The target is an IPExxxVDY family protein.

Target sequence: MNKTYLKLSLDLDFVLIAITASLKDYVLCHKINTSLNFGFEKIDDHEVYFNIDEEPLAFSKYYFFVEQGEIEYYLINNRNAEGFLIPEMNKVDFFMIIHQYIDKEDLNFIIGGLNKLADIQVAAQIEPSKLRSKENLIM

Starting binder: SELEERAKEIFRRAAKAFRKSKNKEIRKFLHFILRALNEMADNEELSEEEVEKQLNMLEALLEALEKAMEEDEKKRKQ

Here is the predicted structure of the unmutated complex.
């Protein structure tokens, strides 16, 4: 019986920044707000069902909307007490997700600003389509 | 291919619905559809027949969830 590999390229329409930082979520949020003039506010946790028959895992989530350009920013914790939002990226502590178009200069400013913060070890853009758990990042 | 384009469209529709819905049960099943599509994309052992069968099931579920969202929205406006 012949097997046929179907190649699916599932495009995701958001920008993803991986952040490694030994900080509490609310501390990172405050540092980003003060250093980058962002307005992140805590919203309901992001809930993900790893098993449809079990309770979901909940990850702290922050939101900032910029009316100029209609840009939505999310800051999401990659871990909670029970596991990881994106298990294949278990060394990443937080993700920033940017919906809508952001030009290269603004993106570079954000990444550069994040990397200037003393308690951030690294912030880098990654390609969400390469993640096995990328559906967990749909906000 | 036609199956690939179909899978991409189901994924896009499910993701849009997931972002829109406030109902936790609907969101749970939409997330299941999104995960099933990702797992299918990573599985090199599926035949085209098996892919088409799974897409039929996922699209039927998605259509039911989209209808449930419309009914939920009507209740919120009444």
């Amino acid at each position: 019986m012949n097997k046929t590999y179907l190649k699916l390229s599932l495009d995701l329409d958001f920008v993803l920044i991986a952040i490694t930082a030994s900080l509490k979520d609310y501390v990172l949020c405050h540092k980003i707000n003060t250093s980058l003039n962002f307005g992140f506010e805590k919203i309901d946790d992001h809930e993900v069902y790893f098993n449809i028959d079990e309770e979901p895992l909940a990850f702290s989530k922050y939101y900032f909307f910029v009316e100029q350009g209609e840009i939505e920013y999310y800051l999401i914790n990659n871990r909670n007490a029970e596991g990881f939002l994106i298990p294949e990226m278990n060394k990443v502590d937080f993700f920033m997700i940017i919906h809508q178009y952001i030009d290269k200069e603004d993106l570079n400013f954000i990444i550069g600003g994040l990397n200037k913060l003393a308690d951030i070890q690294v912030a880098a853009q990654i390609e969400p389509s390469k993640l096995r758990s990328k559906e967990n990042l749909i906000m | 291919s036609e199956l690939e384009e179909r899978a991409k469209e189901i994924f896009r529709r499910a993701a849009k619905a997931f972002r829109k819905s406030k109902n936790k049960e609907i969101r749970k099943f939409l997330h299941f559809i999104l995960r099933a599509l990702n797992e299918m994309a990573d599985n090199e052992e599926l035949s085209e027949e098996e892919v088409e069968k799974q897409l039929n099931m996922l699209e039927a579920l998605l259509e039911a969830l989209e209808k449930a969202m419309e009914e939920d929205e009507k209740k919120r406006k009444q």

All structures and outcomes here are computed predictions, with nothing measured at the bench.

The first round tried F11W+E44P+E45R. Binder F11 lay against target L10, L12 and I138, while in the binder's loop E44 rested on target Y5 and E45 grazed target K3. Predicted affinity rose, and this became the baseline. W11 kept the old contacts, reached target K134 and E135, and hydrogen-bonded to the backbone of target D11. Both new loop residues only brushed target Y5, so the larger ring is the likeliest contributor, though it was not tested alone.

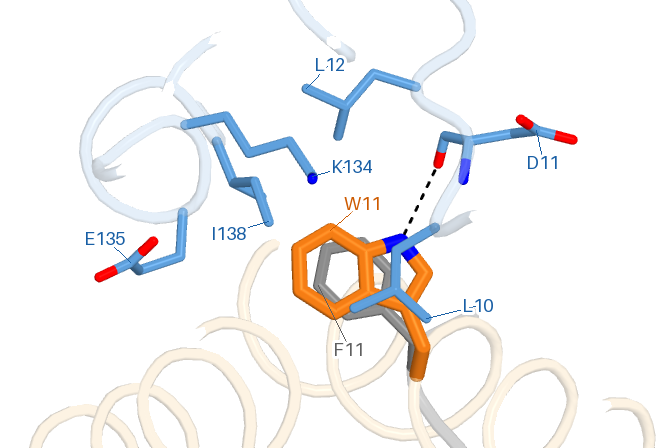
F11W beside target L10, D11, L12, K134, E135 and I138, with the old side chain gray, the new one orange and target residues blue. These views use one predicted model apiece and draw its polar contacts as dashes; a bond that most other predictions lack is treated as absent in the text.

Next came S1Y+H31D+D42H. On binder helix 2, H31 touched target E135 and hydrogen-bonded to N136, and D42 skimmed target R132; binder S1 had no regular partner. The variant was predicted to bind far worse. It could not be placed reliably, leaving its contacts unknown, but an aspartate beside target E135 may have been repelled.

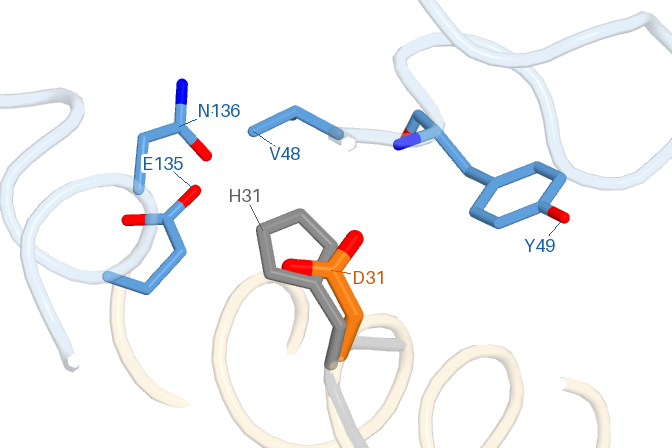
H31D, laid onto the earlier design's pose, near target V48, Y49, E135 and N136.

L3W+W11V+H31L replaced the broadly engaged tryptophan on helix 1, the histidine bonded to target N136, and a leucine that grazed target L6. Predicted affinity fell sharply. Again no dependable binding geometry emerged. Valine covers much less surface than tryptophan and a leucine side chain cannot hydrogen-bond, so either loss could have mattered.

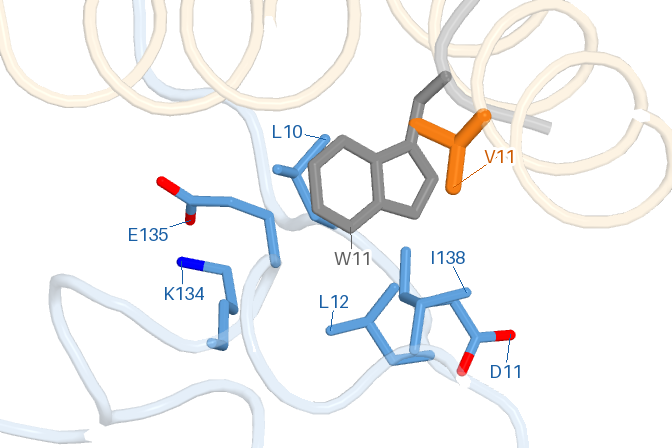
W11V with target L10, D11, L12, K134, E135 and I138.

In E4S+E48T, the helix 1 glutamate had leaned on target K7 and L8, and the helix 3 glutamate on target T4. Predicted binding was essentially unchanged, and the baseline stayed. S4 made only glancing contacts, while T48 hydrogen-bonded to the backbone of target T4. A small loss and a small gain may have cancelled.

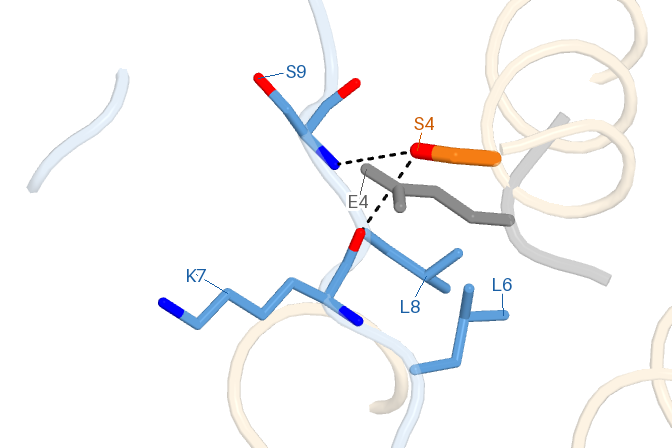
E4S alongside target L6, K7, L8 and S9.

Round five, A15K+R19D, concerned helix 1. A15 touched target I138, and R19 formed a salt bridge with target E72 while contacting H99, I138 and M139. The pair underperformed in silico. K15 still met target I138, but D19 scarcely reached I138 and M139, and the salt bridge was gone. A short acid probably lacked both the reach and the charge for this spot.

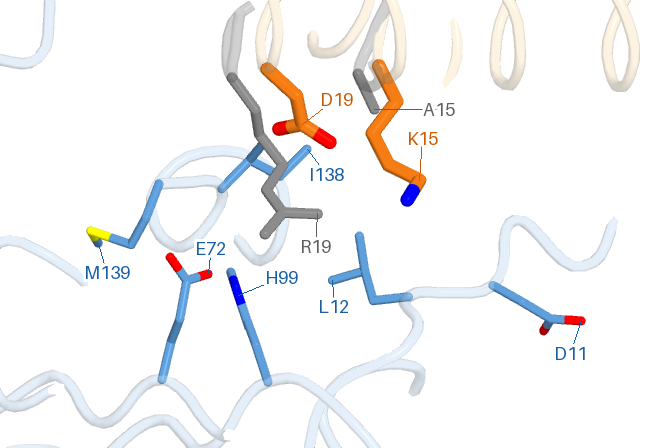
R19D and A15K with target residues including E72, H99, I138 and M139.

F32L+R35L+L37I+N38G all fell on helix 2. F32 sat on target I52, and L37 brushed target L8 and L10. Binder R35 and N38 supplied a polar network involving target E135, K134, N136 and the backbones of Y49, F50 and R132. The modelled interface deteriorated. L32 still reached target I52 and I37 remained marginal, but L35 and G38 made none of those polar bonds. That loss plausibly outweighed a new salt bridge from binder D42 to target K134.

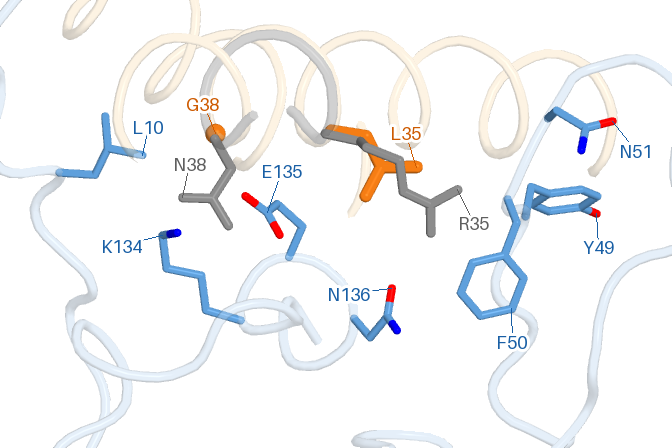
R35L and N38G facing target Y49, F50, K134, E135 and N136.

K28M+M57E altered a helix 2 lysine lying against target Y49 and I52, and a helix 3 methionine with no lasting target contact. This design was predicted to bind worse. M28 kept the same partners and E57 gained none, so the contacts do not explain the drop.

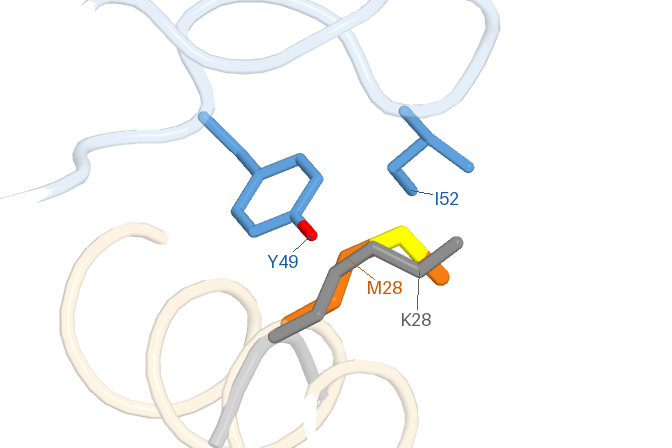
K28M next to target Y49 and I52.

L3I+R19Y+K24R followed. Binder L3 grazed target L6, while R19 and K24 formed salt bridges with target E72 and E47, respectively. Predicted affinity dropped steeply. I3 settled against target L6 and R24 preserved its bridge, whereas Y19 retained target H99, I138 and M139 but lost E72. As with R19D, removing the arginine is a reasonable suspect.

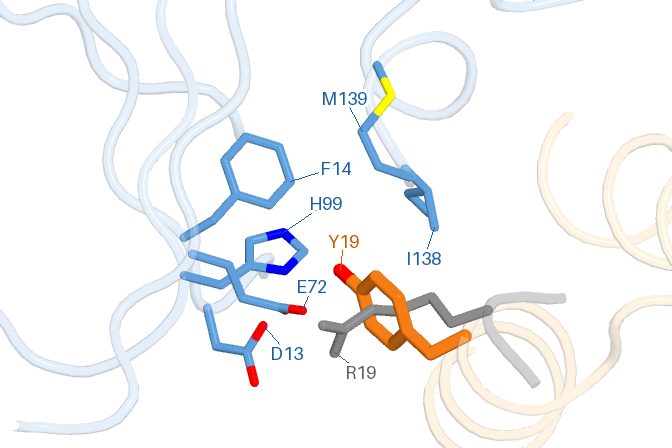
R19Y among target D13, F14, E72, H99, I138 and M139.

Round nine combined A7L+K28A+F29Y+N38S. A7 on helix 1 touched target L8, K28 met target Y49 and I52, F29 also met I52, and N38 hydrogen-bonded to target K134, E135 and the R132 backbone. The combination outperformed the baseline in silico and replaced it. L7 spanned target L8 and L10, A28 kept only Y49, Y29 stayed on I52, and S38 preserved the asparagine's hydrogen bonds. Extra hydrophobic coverage at position 7 may have helped, even though binder W11 lost its bond to target D11.

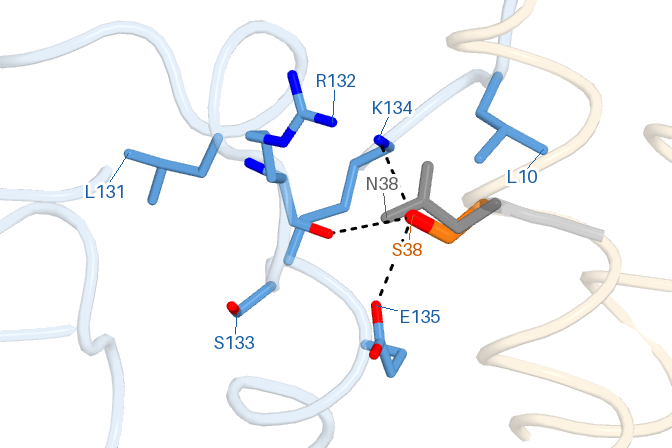
N38S with target L10 and the stretch from L131 to E135.

E4Q+A17G changed two helix 1 residues. E4 now touched target L8 and hydrogen-bonded to S9, while A17 had no stable partner. The modelled interface improved, and both changes were carried forward. Q4 lay along target L8 and S9 and kept the bond to the S9 backbone; elsewhere, binder H31 gained target V48 and binder M40 gained target L8. A neutral amide may sit more comfortably here than a charge, but the two changes were not separated.

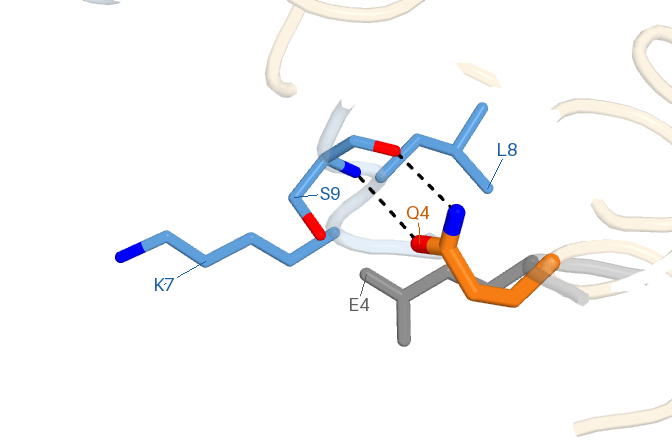
E4Q beside target K7, L8 and S9.

R27Y+L34F came next, on helix 2, where R27 rested on target Y49 and L34 on target I138. The result was predicted to bind much worse. Y27 added a hydrogen bond to the backbone of target E47, and F34 added contact with target E135. However, binder K8, R19 and H31 lost their packing against target D11, I138 and V48, respectively. The rings may have nudged the rest of the interface out of position.

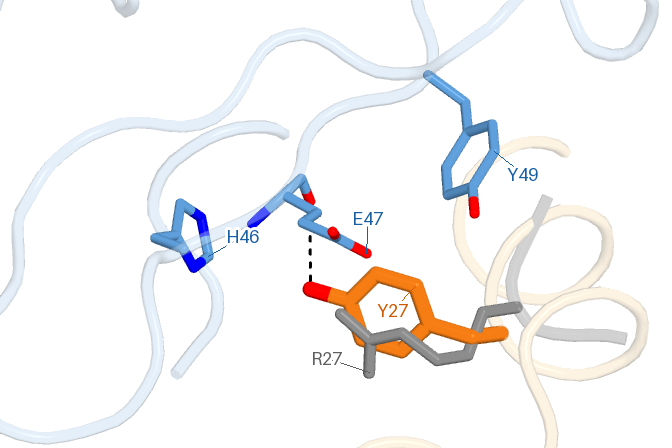
R27Y near target H46, E47 and Y49.

Round twelve was K8P+L34F+R45Q+E48L. Binder K8 had a salt bridge with target D11, and L34, R45 and E48 touched target I138, Y5 and L6, respectively. The modelled interface deteriorated badly. F34 again reached target E135 and L48 met target T4 and L6, but P8 and Q45 hardly engaged, and binder Q4 shifted from target L8 and S9 toward L6 and K7. Proline probably disturbed helix 1, and L34F was again a possible burden.

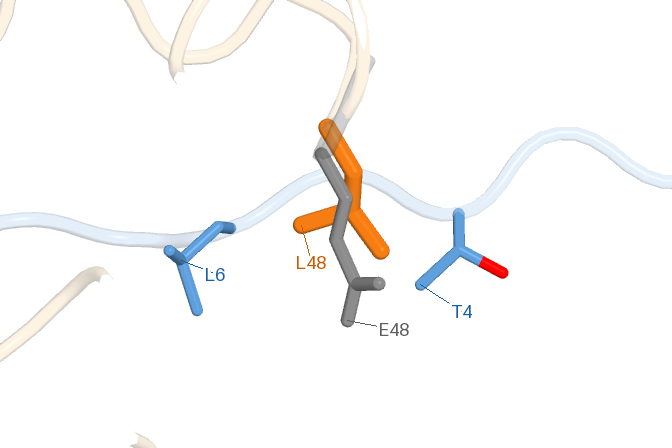
E48L with target T4 and L6.

With Q4R+F18I+E48R, the outgoing residues were Q4 on target L8 and S9, F18 of helix 1 on target Y49 and I138, and E48 on target L6. There was a large fall in predicted affinity. R48 kept its partner, but R4 only skimmed the target and I18 had no consistent contact. Binder H31 also lost its bond to the backbone of target Y49. Since light contact at position 4 had been tolerated with serine, losing the F18 ring seems the stronger explanation.

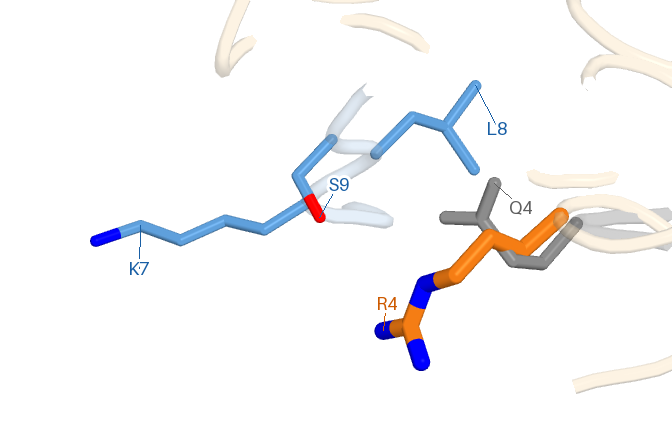
Q4R alongside target K7, L8 and S9.

R27L+Y29W+V51T involved two helix 2 residues resting on target Y49 and I52, plus a helix 3 valine touching target L6 and L8. It underperformed the baseline in silico. L27 and W29 held the same partners, but T51 lost target L8, and binder L34 lost target I138. A polar hydroxyl may be a poor match for that pair of leucines.

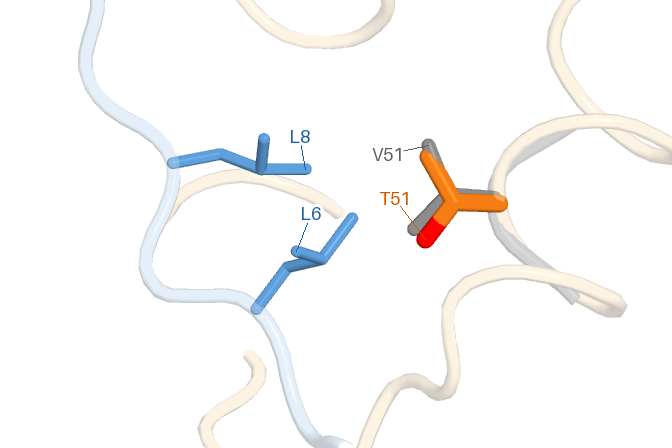
V51T next to target L6 and L8.

Then came F18N+K24E+E48F+V51R. F18 lay on target Y49 and I138, K24 now paired with target E55, and E48 and V51 both met target L6, with the valine also on L8. Binding was predicted to be far weaker. N18 just grazed target I138, E24 sat near the like-charged target E47, and F48 found no steady partner, although R51 touched target L8 and bonded to the L6 backbone. Lost aromatic packing and charge repulsion probably both contributed.

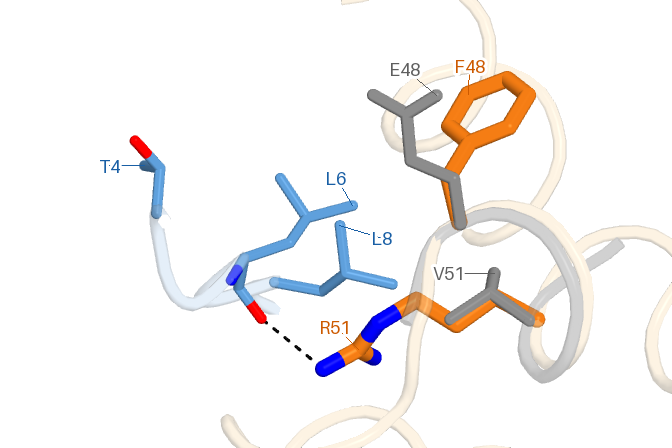
V51R and E48F with target T4, L6 and L8.

Q4E+L7A+H31L+R45E restored three starting residues and replaced the histidine. Q4 and L7 together covered target L8 to L10, R45 touched target Y5, and H31 hydrogen-bonded to target N136 and the Y49 backbone. The variant underperformed by a wide margin in silico. E4 still bonded to target S9, but A7 lost target L10 and E45 only brushed Y5. L31 kept the histidine's packing without its hydrogen bonds, which suggests those bonds matter, although the reversions could share the blame.

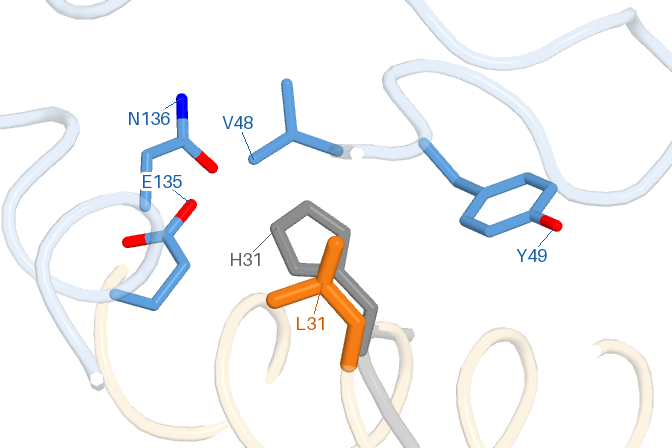
H31L among target V48, Y49, E135 and N136.

K8Q+E39Q swapped the lysine paired with target D11 and a helix 2 glutamate that had no regular contact. Predicted affinity held about level, so the baseline was kept. Q8 stayed against target D11 and hydrogen-bonded to its backbone, perhaps making up for the salt bridge, while Q39 remained unengaged.

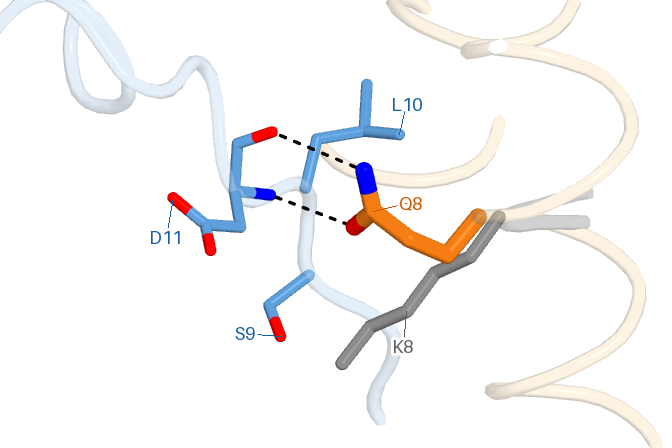
K8Q beside target S9, L10 and D11.

The best design overall was the one from round ten, carrying E4Q+A7L+F11W+A17G+K28A+F29Y+N38S+E44P+E45R. It was predicted to bind far better than the start, with a confidently modelled interface.

Final binder: SELQERLKEIWRRAAKGFRKSKNKEIRAYLHFILRALSEMADNPRLSEEEVEKQLNMLEALLEALEKAMEEDEKKRKQ

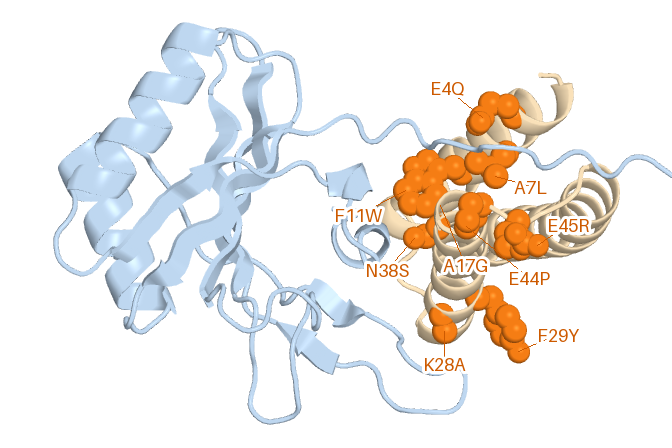
The whole final complex, with the target pale blue, the binder pale orange and side chains that differ from the start as orange spheres.

For this target, the predictions favored hydrophobic coverage of two regions. Along target L6, L8 and L10, that meant aliphatic side chains such as binder L7 and V51, with Q4 bonding to the backbone of target S9. Around target I138, it meant aromatic rings at binder positions 11 and 18 and a leucine at 34, with W11 linking the two regions.

They also favored polar side chains on helix 2: H31 for target N136 and the Y49 backbone, R35 for the target Y49 and F50 backbones, and serine or asparagine at 38 for target K134 and E135. Arginine at binder position 19 and lysine at 24 were present in every baseline, while position 8 accepted lysine or glutamine.

Because every round bundled changes, the warnings are inferences. The predictions argued against removing the rings at binder positions 11 and 18, replacing R19, or stripping hydrogen-bonding groups from 31, 35 and 38. They likewise disfavored acids at 19, 24 or 31, proline at 8, phenylalanine at 34 and polar residues at 51.